Designing a minibinder for an archaeal tRNA-binding protein

A tyrosine on a loop marks this site on an archaeal tRNA-binding protein, with a helical phenylalanine and the acidic start of the chain nearby. An 80-residue minibinder meets it with its first and third helices. All structures and binding effects here are computed, not measured.

Target sequence: MWDTTEDPRILLAERTCRYFENILANAKLPGRWDRRGALEALKKISSKVQEMKFSYIPPAELSRSEMAAEIQKKTARILECLGGEGWAERFLEAAKREERGRVEEHISRIRFSLNILYNLPARLALGEVSEPAYAVDIRAGRILSASAHPGRKELTLCKVSMGRALTVITNVKGVEEGATYAISLLPPRRIGGVLSEGMFLGSEDGLLKVEKGEGELLRRVEDKYLKEVRREVLTFIRGD

Starting binder: MESREILNIMRKLFYNLSKLANKGKLTKEDVLELGARLRKNKDFFSKKELRRFLRAFKFYIEILEKRNDEFDEEEEEEEE

Backbone model:
């Protein structure tokens, strides 16, 4: 029997609920939004994640469960509480110049949290996978642009598309615009003043290019490409 | 019977409890019987494995006790 109490996908979702609660409770976002409704929906999500954790239900069955559907429903409810379609743009438009960087960071953390919770069933559908790296989305990302980082010339600032544009910073040279790479979606981190929303999968042999369609969830990735993502996921689960 | 087989038996018992809980049919007798089985087999588990089972057992005890605040809040938020 699969041990759901040790499933990294469930453990990361559990940690994400606490991460997200802190944001929703404390973030200073400009304008009006339904903070109380968002927090109440998140409490329901957290309860369902606990039910999954102690269920011992096989991951493939769990992905199709009413628990999974309820998590998605309540995640969509949080999006409604934030203002629905265009919510992020409206917060940015309302932000004063001096608070824009902070508001952008809140938005990225919210997007990460919504992604983890909404796409949990898709990751569970991968089956009995114990590899911690698959606790976050690993997806095909098309490179829209690659340029020198404005404050750290040894770094490359990439704009990446997975249906929506993301910023990903790497220390690897020669990132090919228009090519598609394996990208992990991670909690946002500010590097030299620029917010990075994920990480290229790479090894000593370079970054992993893929032939998959833009935004497609990846599986069966070779272990050598997973080492850094695994470390980041385990660090996040522990709260370090 | 091997330690791995006993682990799988215990996991299956928790799986059965989760199915009953999801249908609203979980009884105190179901959880107490699982607790007795866990106690009977405890020497087949590592300390870490036993701790995981005890946390799962505690979770189902809490469900039965129906902590009013948690259950009332879930009930109230189900489609208003």
């Amino acid at each position: 029997m699969w041990d759901t109490t040790e499933d990294p996908r469930i453990l990361l979702a559990e940690r994400t609920c606490r991460y997200f609660e802190n944001i929703l409770a404390n973030a200073k976002l400009p304008g009006r939004w339904d903070r109380r409704g968002a927090l109440e929906a998140l409490k329901k999500i957290s309860s369902k994640v606990q039910e999954m954790k102690f269920s011992y239900i096989p991951p493939a069955e769990l992905s199709r469960s009413e628990m999974a559907a309820e998590i998605q429903k309540k995640t969509a409810r949080i999006l409604e509480c934030l203002g629905g379609e265009g919510w992020a743009e409206r917060f940015l438009e309302a932000a004063k110049r001096e608070e824009r960087g902070r508001v952008e960071e809140h938005i990225s953390r919210i997007r990460f949290s919504l992604n983890i919770l909404y796409n949990l069933p898709a990751r569970l559908a991968l089956g009995e996978v114990s590899e911690p790296a698959y606790a976050v989305d690993i997806r095909a990302g098309r490179i829209l642009s690659a340029s020198a980082h404005p404050g750290r010339k040894e770094l490359t600032l990439c704009k990446v598309s997975m249906g929506r544009a993301l910023t990903v910073i790497t220390n690897v040279k020669g990132v090919e615009e228009g090519a598609t790479y394996a990208i992990s979606l991670l909690p946002p981190r500010r590097i030299g003043g620029v917010l990075s929303e994920g990480m290229f999968l790479g090894s000593e042999d370079g970054l992993l290019k893929v032939e998959k369609g833009e935004g497609e969830l990846l599986r069966r990735v070779e272990d050598k490409y997973l080492k850094e993502v695994r470390r980041e996921v385990l660090t996040f689960i522990r709260g370090d | 019977m091997e330690s791995r087989e006993i682990l799988n038996i215990m996991r299956k018992l928790f799986y059965n409890l989760s199915k009953l809980a999801n249908k609203g049919k979980l009884t105190k007798e179901d959880v107490l019987e699982l607790g007795a089985r866990l106690r009977k087999n405890k020497d087949f588990f590592s300390k870490k494995e036993l701790r995981r089972f005890l946390r799962a057992f505690k979770f189902y005890i809490e469900i039965l006790e129906k902590r009013n605040d948690e259950f009332d809040e879930e009930e109230e938020e189900e489609e208003e």

The first candidate changes binder phenylalanine 59 to leucine and glutamate 73 to aspartate, and its predicted binding is far weaker than the starting design's. Phe59, on helix 3, lies against target Gln50, Glu51 and Phe54, while Glu73 makes no lasting contact. The variant cannot be placed reliably, so its contacts are unknown, but the lost ring is the likelier cause.

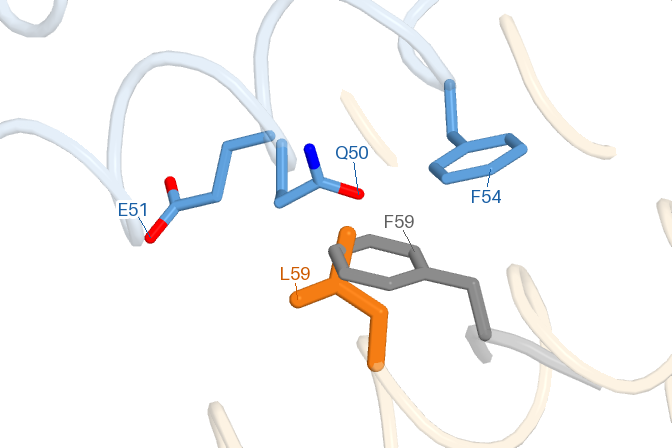
Phenylalanine 59 to leucine, with the old side chain gray, the new one orange, and target Gln50, Glu51 and Phe54 blue. Here and below, any dashes link polar atoms that lie close in one sampled model; a bond that most other predictions lack is treated as absent in the text.

The binder bearing arginine 11 to phenylalanine and phenylalanine 53 to leucine is predicted to hold far less tightly than the start. Arg11, on helix 1, forms a salt bridge with target Asp3, hydrogen-bonds to the Met1 backbone and rests against Tyr56, which binder Phe53 only grazes. No dependable pose emerges, perhaps because phenylalanine can make neither of arginine's polar interactions.

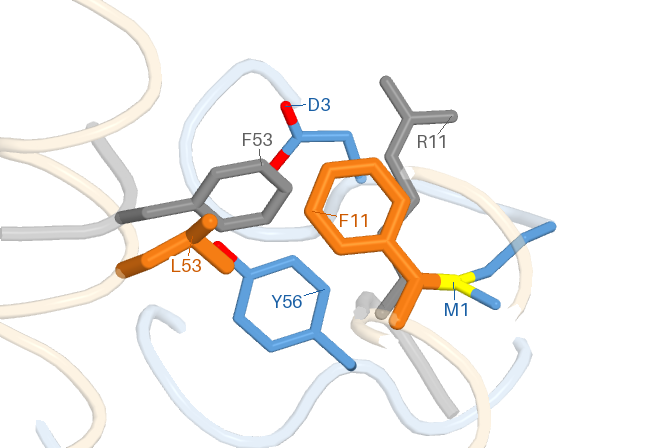
Arginine 11 to phenylalanine and phenylalanine 53 to leucine, beside target Met1, Asp3 and Tyr56.

For arginine 11 to leucine with tyrosine 15 to valine, the prediction is a large setback. Binder Tyr15 spans target Met1, Tyr56, Ile57 and Pro58. Valine probably cannot cover that surface, and leucine offers Asp3 no charge, though the model is too uncertain to show new contacts.

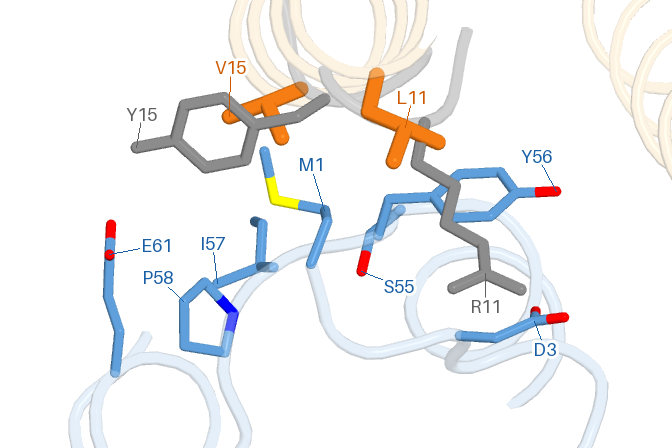
Tyrosine 15 to valine and arginine 11 to leucine, near target Met1, Asp3, Tyr56, Ile57 and Pro58.

Next come serine 18 to leucine, tyrosine 60 to alanine and glutamate 77 to tyrosine, and computed binding falls far below the start. Binder Ser18 and Tyr60 hydrogen-bond to the backbone of target Ser55 and Phe54, respectively, while Glu77 has no steady partner. Removing both hydroxyls may be why no convincing complex forms.

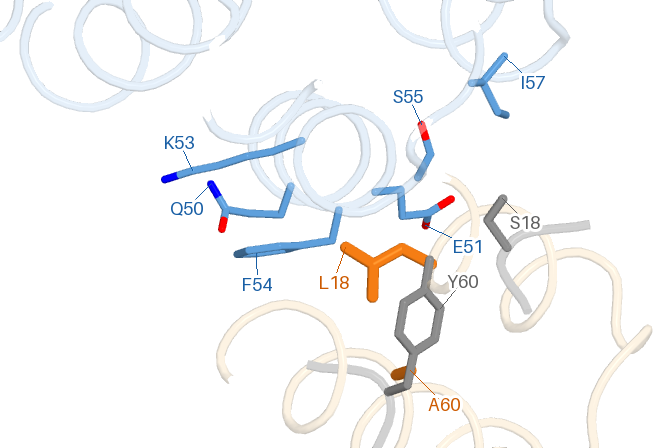
Serine 18 to leucine and tyrosine 60 to alanine, overlaid on the earlier pose near target Phe54 and Ser55.

With phenylalanine 59 to tyrosine, glutamate 77 to leucine and glutamate 79 to lysine, the binder is predicted to engage more tightly than the start. Tyr59 keeps a ring against target Gln50 and Phe54, though the Glu51 contact lapses. Positions 77 and 79 make no steady contact before or after. The contacts do not explain the gain, and all three substitutions carry forward.

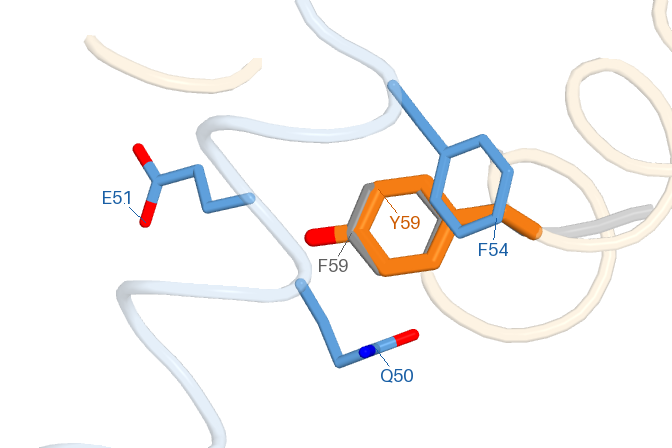
Phenylalanine 59 to tyrosine, beside target Gln50, Glu51 and Phe54.

Glutamate 29 to glutamine with arginine 55 to aspartate amounts to a predicted improvement, and both are kept. Binder Arg55 only brushes target Phe54, whereas Asp55 settles against it. Position 29, on helix 2, stays out of steady contact. Closer packing may help, but neither substitution is tested alone.

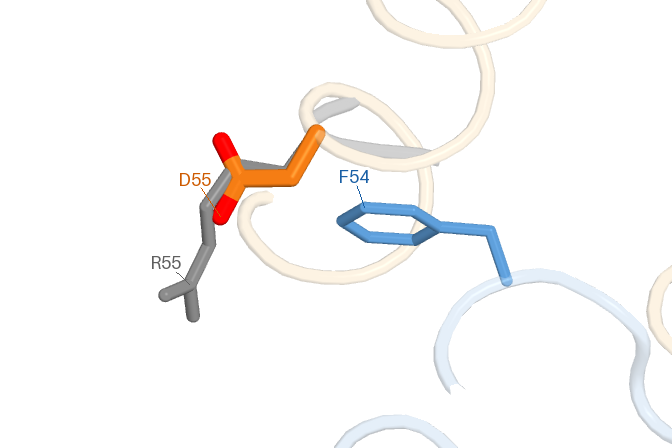
Arginine 55 to aspartate, beside target Phe54.

The next candidate takes serine 18 to aspartate and arginine 52 to lysine, and its modelled binding is far weaker than that of the best design so far. Aspartate lacks the hydroxyl that Ser18 offers the target's Ser55 backbone, and lysine, although positive, may not reproduce Arg52's salt bridge to target Glu6. Without a trustworthy pose, either could be responsible.

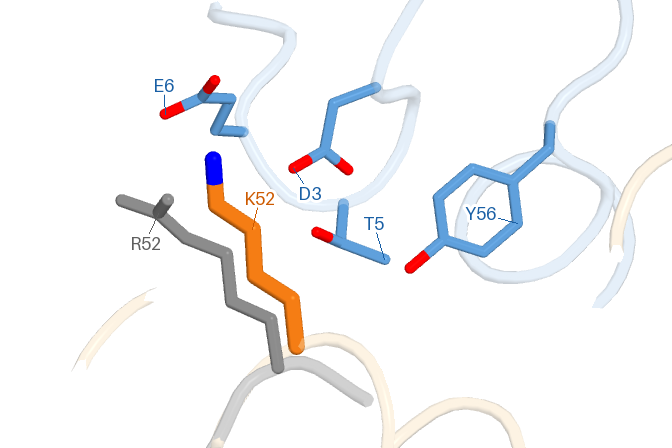
Arginine 52 to lysine, overlaid on the earlier pose near target Asp3, Thr5, Glu6 and Tyr56.

The binder bearing arginine 11 to lysine, tyrosine 59 to phenylalanine and tyrosine 60 to leucine is expected to hold far less tightly. Lys11 keeps the packing and the salt bridge to target Asp3 but loses the Met1 backbone bond. Leu60 loses the bond to target Phe54 and finds no steady partner. Phe59 regains target Glu51, and binder Tyr15 picks up Pro58 and a hydrogen bond to Glu61. These additions apparently cannot offset the lost backbone bonds.

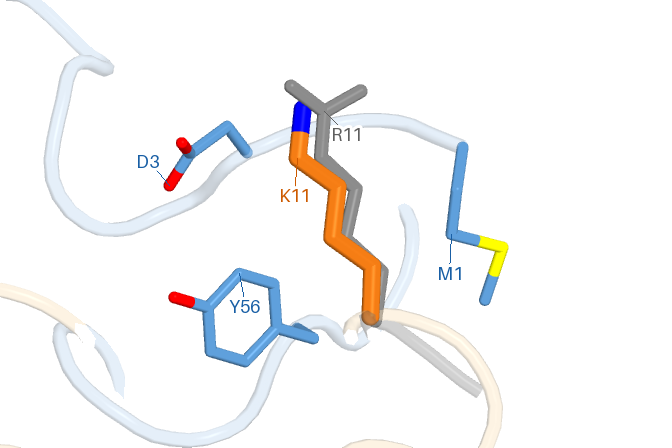
Arginine 11 to lysine, beside target Met1, Asp3 and Tyr56.

For arginine 11 to lysine, arginine 52 to glutamate and alanine 56 to isoleucine, the computed result is a severe setback. The binder's placement becomes uncertain. Beyond shortening the partner of target Asp3, these substitutions could set like charges together at target Glu6 and crowd Phe54, where the small Ala56 fits.

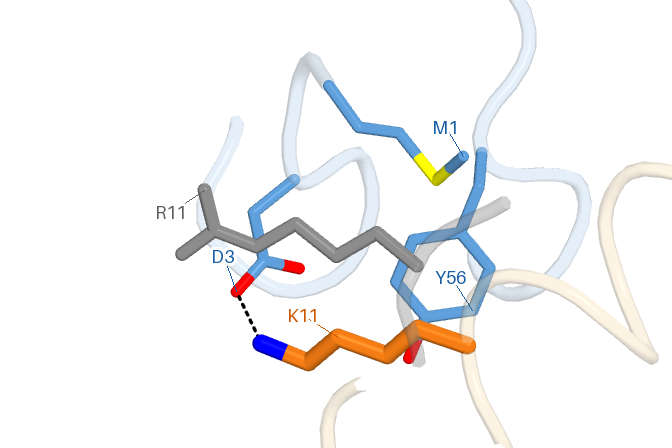
Arginine 11 to lysine, with target Met1, Asp3 and Tyr56.

Here the substitutions are asparagine 22 to glutamine and alanine 56 to serine, and predicted binding is stronger than for the best design so far. Where Ala56 meets target Phe54, Ser56 instead lies against target Tyr56 and hydrogen-bonds to it, plausibly supplying a polar partner with little added bulk. Gln22 skims target Ile57 and Met67 as well as Glu51, and binder Lys19 gains packing against Ile57. Both substitutions stay.

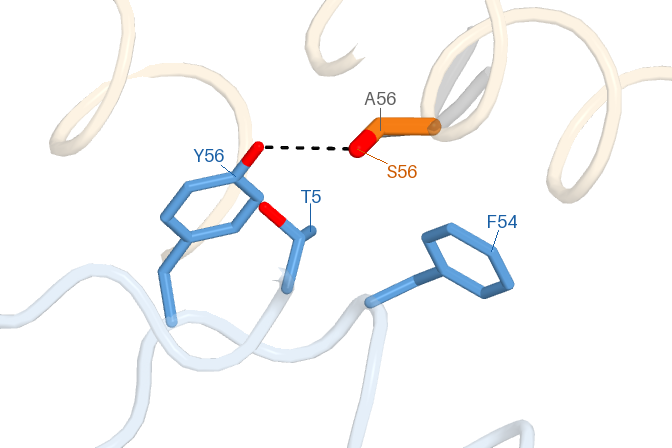
Alanine 56 to serine, among target Thr5, Phe54 and Tyr56.

Carrying glutamine 22 to leucine and arginine 52 to isoleucine, the binder is predicted to engage much more weakly, and it has no reliable pose. Gln22 makes only glancing contacts, so suspicion falls on losing Arg52's salt bridge to target Glu6.

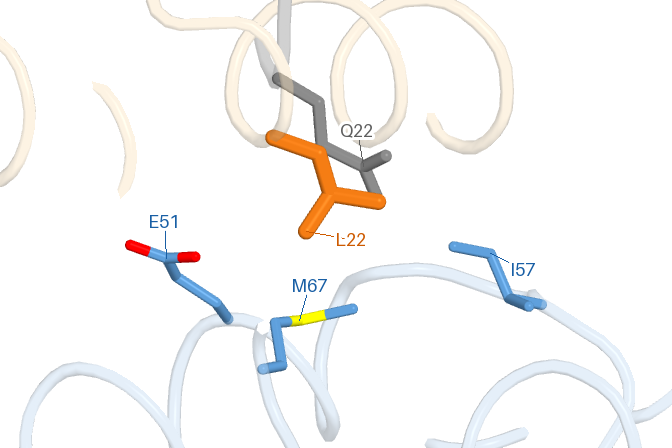
Glutamine 22 to leucine, near target Glu51, Ile57 and Met67.

Arginine 52 to leucine with serine 56 to glycine is a large predicted setback. The new residues cannot supply the salt bridge to target Glu6 or a hydroxyl for target Tyr56, and glycine may loosen helix 3. The modelled complex is too uncertain to say more.

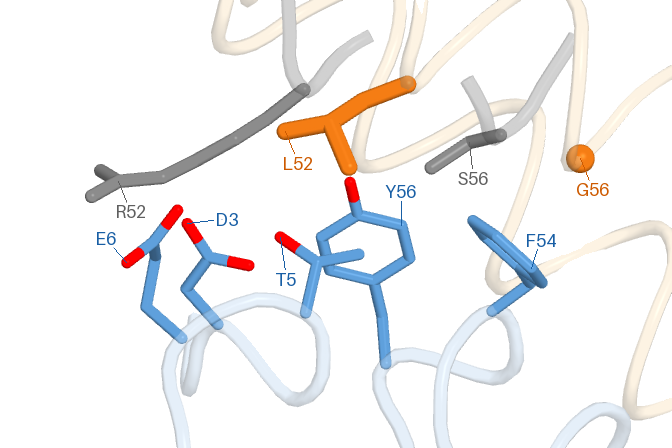
Arginine 52 to leucine and serine 56 to glycine, near target Glu6, Phe54 and Tyr56.

The candidate with tyrosine 15 to phenylalanine and aspartate 55 to valine has weaker predicted binding than the best design so far. Phe15 still covers target Met1, Tyr56 and Ile57, and Val55 still meets Phe54. Both substitutions remove polar groups, but the unchanged contacts leave the decline unexplained.

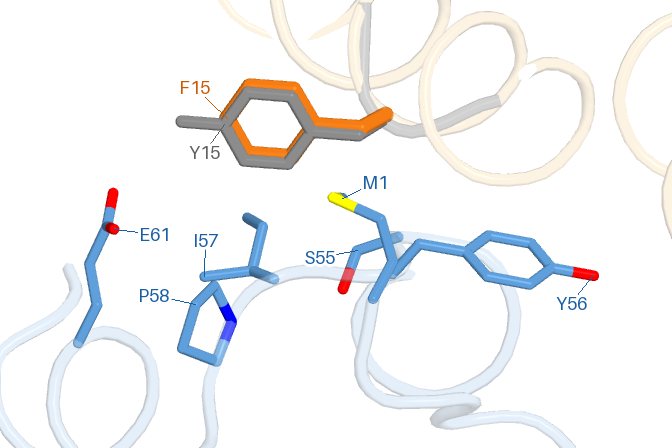
Tyrosine 15 to phenylalanine, near target Met1, Tyr56, Ile57 and Glu61.

The binder bearing leucine 34 to methionine, lysine 48 to arginine and arginine 52 to asparagine is predicted to hold more tightly. Lys48 has no steady contact, but Arg48 takes over the salt bridge to target Glu6. Asn52 hydrogen-bonds to that same glutamate and rests against Thr5, while position 34 remains uninvolved. Giving Glu6 two polar partners may explain why Arg52 can be spared here. All three substitutions are retained.

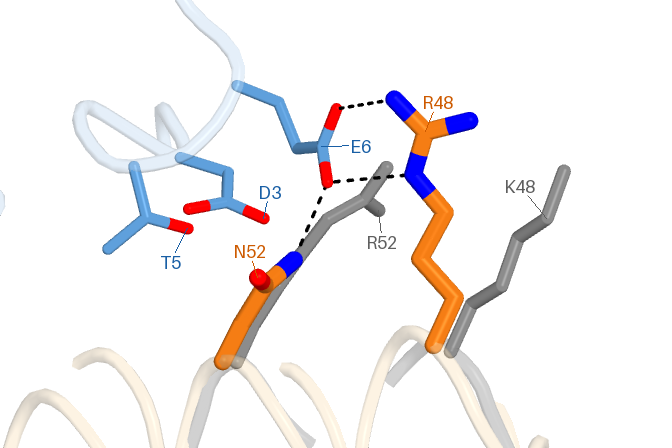
Arginine 52 to asparagine and lysine 48 to arginine, beside target Asp3, Thr5 and Glu6.

For arginine 11 to phenylalanine, phenylalanine 14 to methionine and leucine 17 to isoleucine, the prediction is a steep loss. Binder Arg11 and Phe14 both lie against target Tyr56, whereas Leu17 has no lasting contact. No clear pose remains, plausibly because that packing is disturbed and target Asp3 loses its salt bridge.

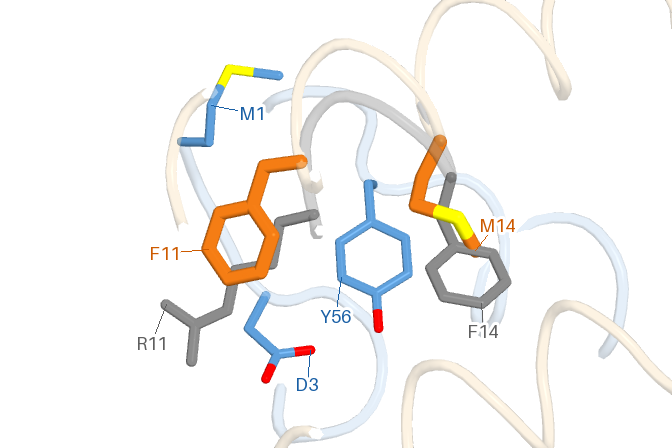
Arginine 11 to phenylalanine and phenylalanine 14 to methionine, beside target Met1, Asp3 and Tyr56.

The next candidate combines asparagine 8 to serine, phenylalanine 14 to serine and arginine 48 to lysine, and its computed binding is far weaker than that of the best design so far. The original residues engage the target's Met1 backbone, Tyr56 and Glu6, respectively. Each shorter replacement may fail to reach, but no credible pose is available to check.

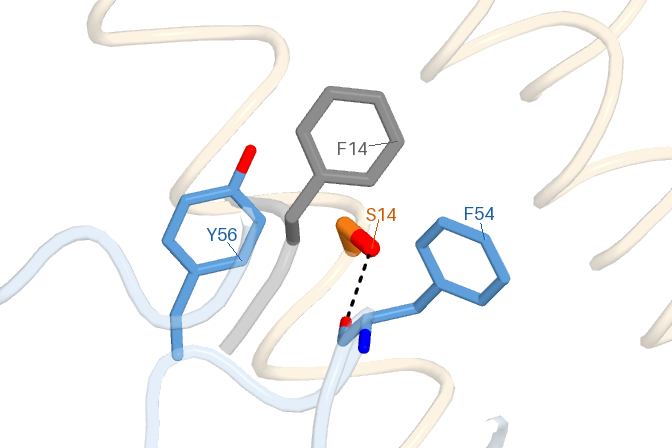
Phenylalanine 14 to serine, near target Phe54 and Tyr56.

The best design overall is the candidate that introduces Met34, Arg48 and Asn52, and it inherits Gln22, Gln29, Asp55, Ser56, Tyr59, Leu77 and Lys79. Its interface is confidently modelled, and its predicted binding is far better than the start's.

Final binder: MESREILNIMRKLFYNLSKLAQKGKLTKQDVLEMGARLRKNKDFFSKRELRNFLDSFKYYIEILEKRNDEFDEEEELEKE

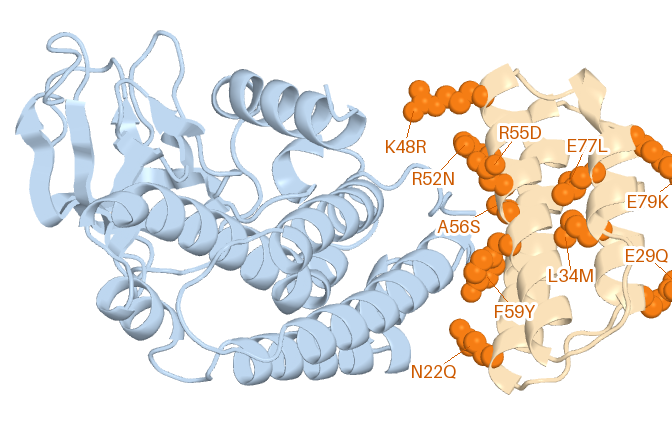
The whole final complex, with the target pale blue, the binder pale orange and side chains that differ from the start as orange spheres.

The predictions favor aromatic packing along the target's Phe54 to Ile57 stretch, bordered by polar partners. On binder helix 1, that means Phe14 and Tyr15 against target Tyr56, Arg11 and Lys19 paired with target Asp3 and Glu61, and Asn8 and Ser18 bonding to the target backbone. On helix 3, they favor a ring at 59 and Asp55 against target Phe54, Tyr60 reaching its backbone, a small hydroxyl-bearing residue at 56, and Arg48 with Asn52 at target Glu6.

They disfavor replacing Arg11, even with lysine, trading interface rings for nonaromatic side chains, removing the hydroxyls that reach the backbone, and leaving target Glu6 without an arginine. Because every candidate combines substitutions, these preferences at single positions remain inferences.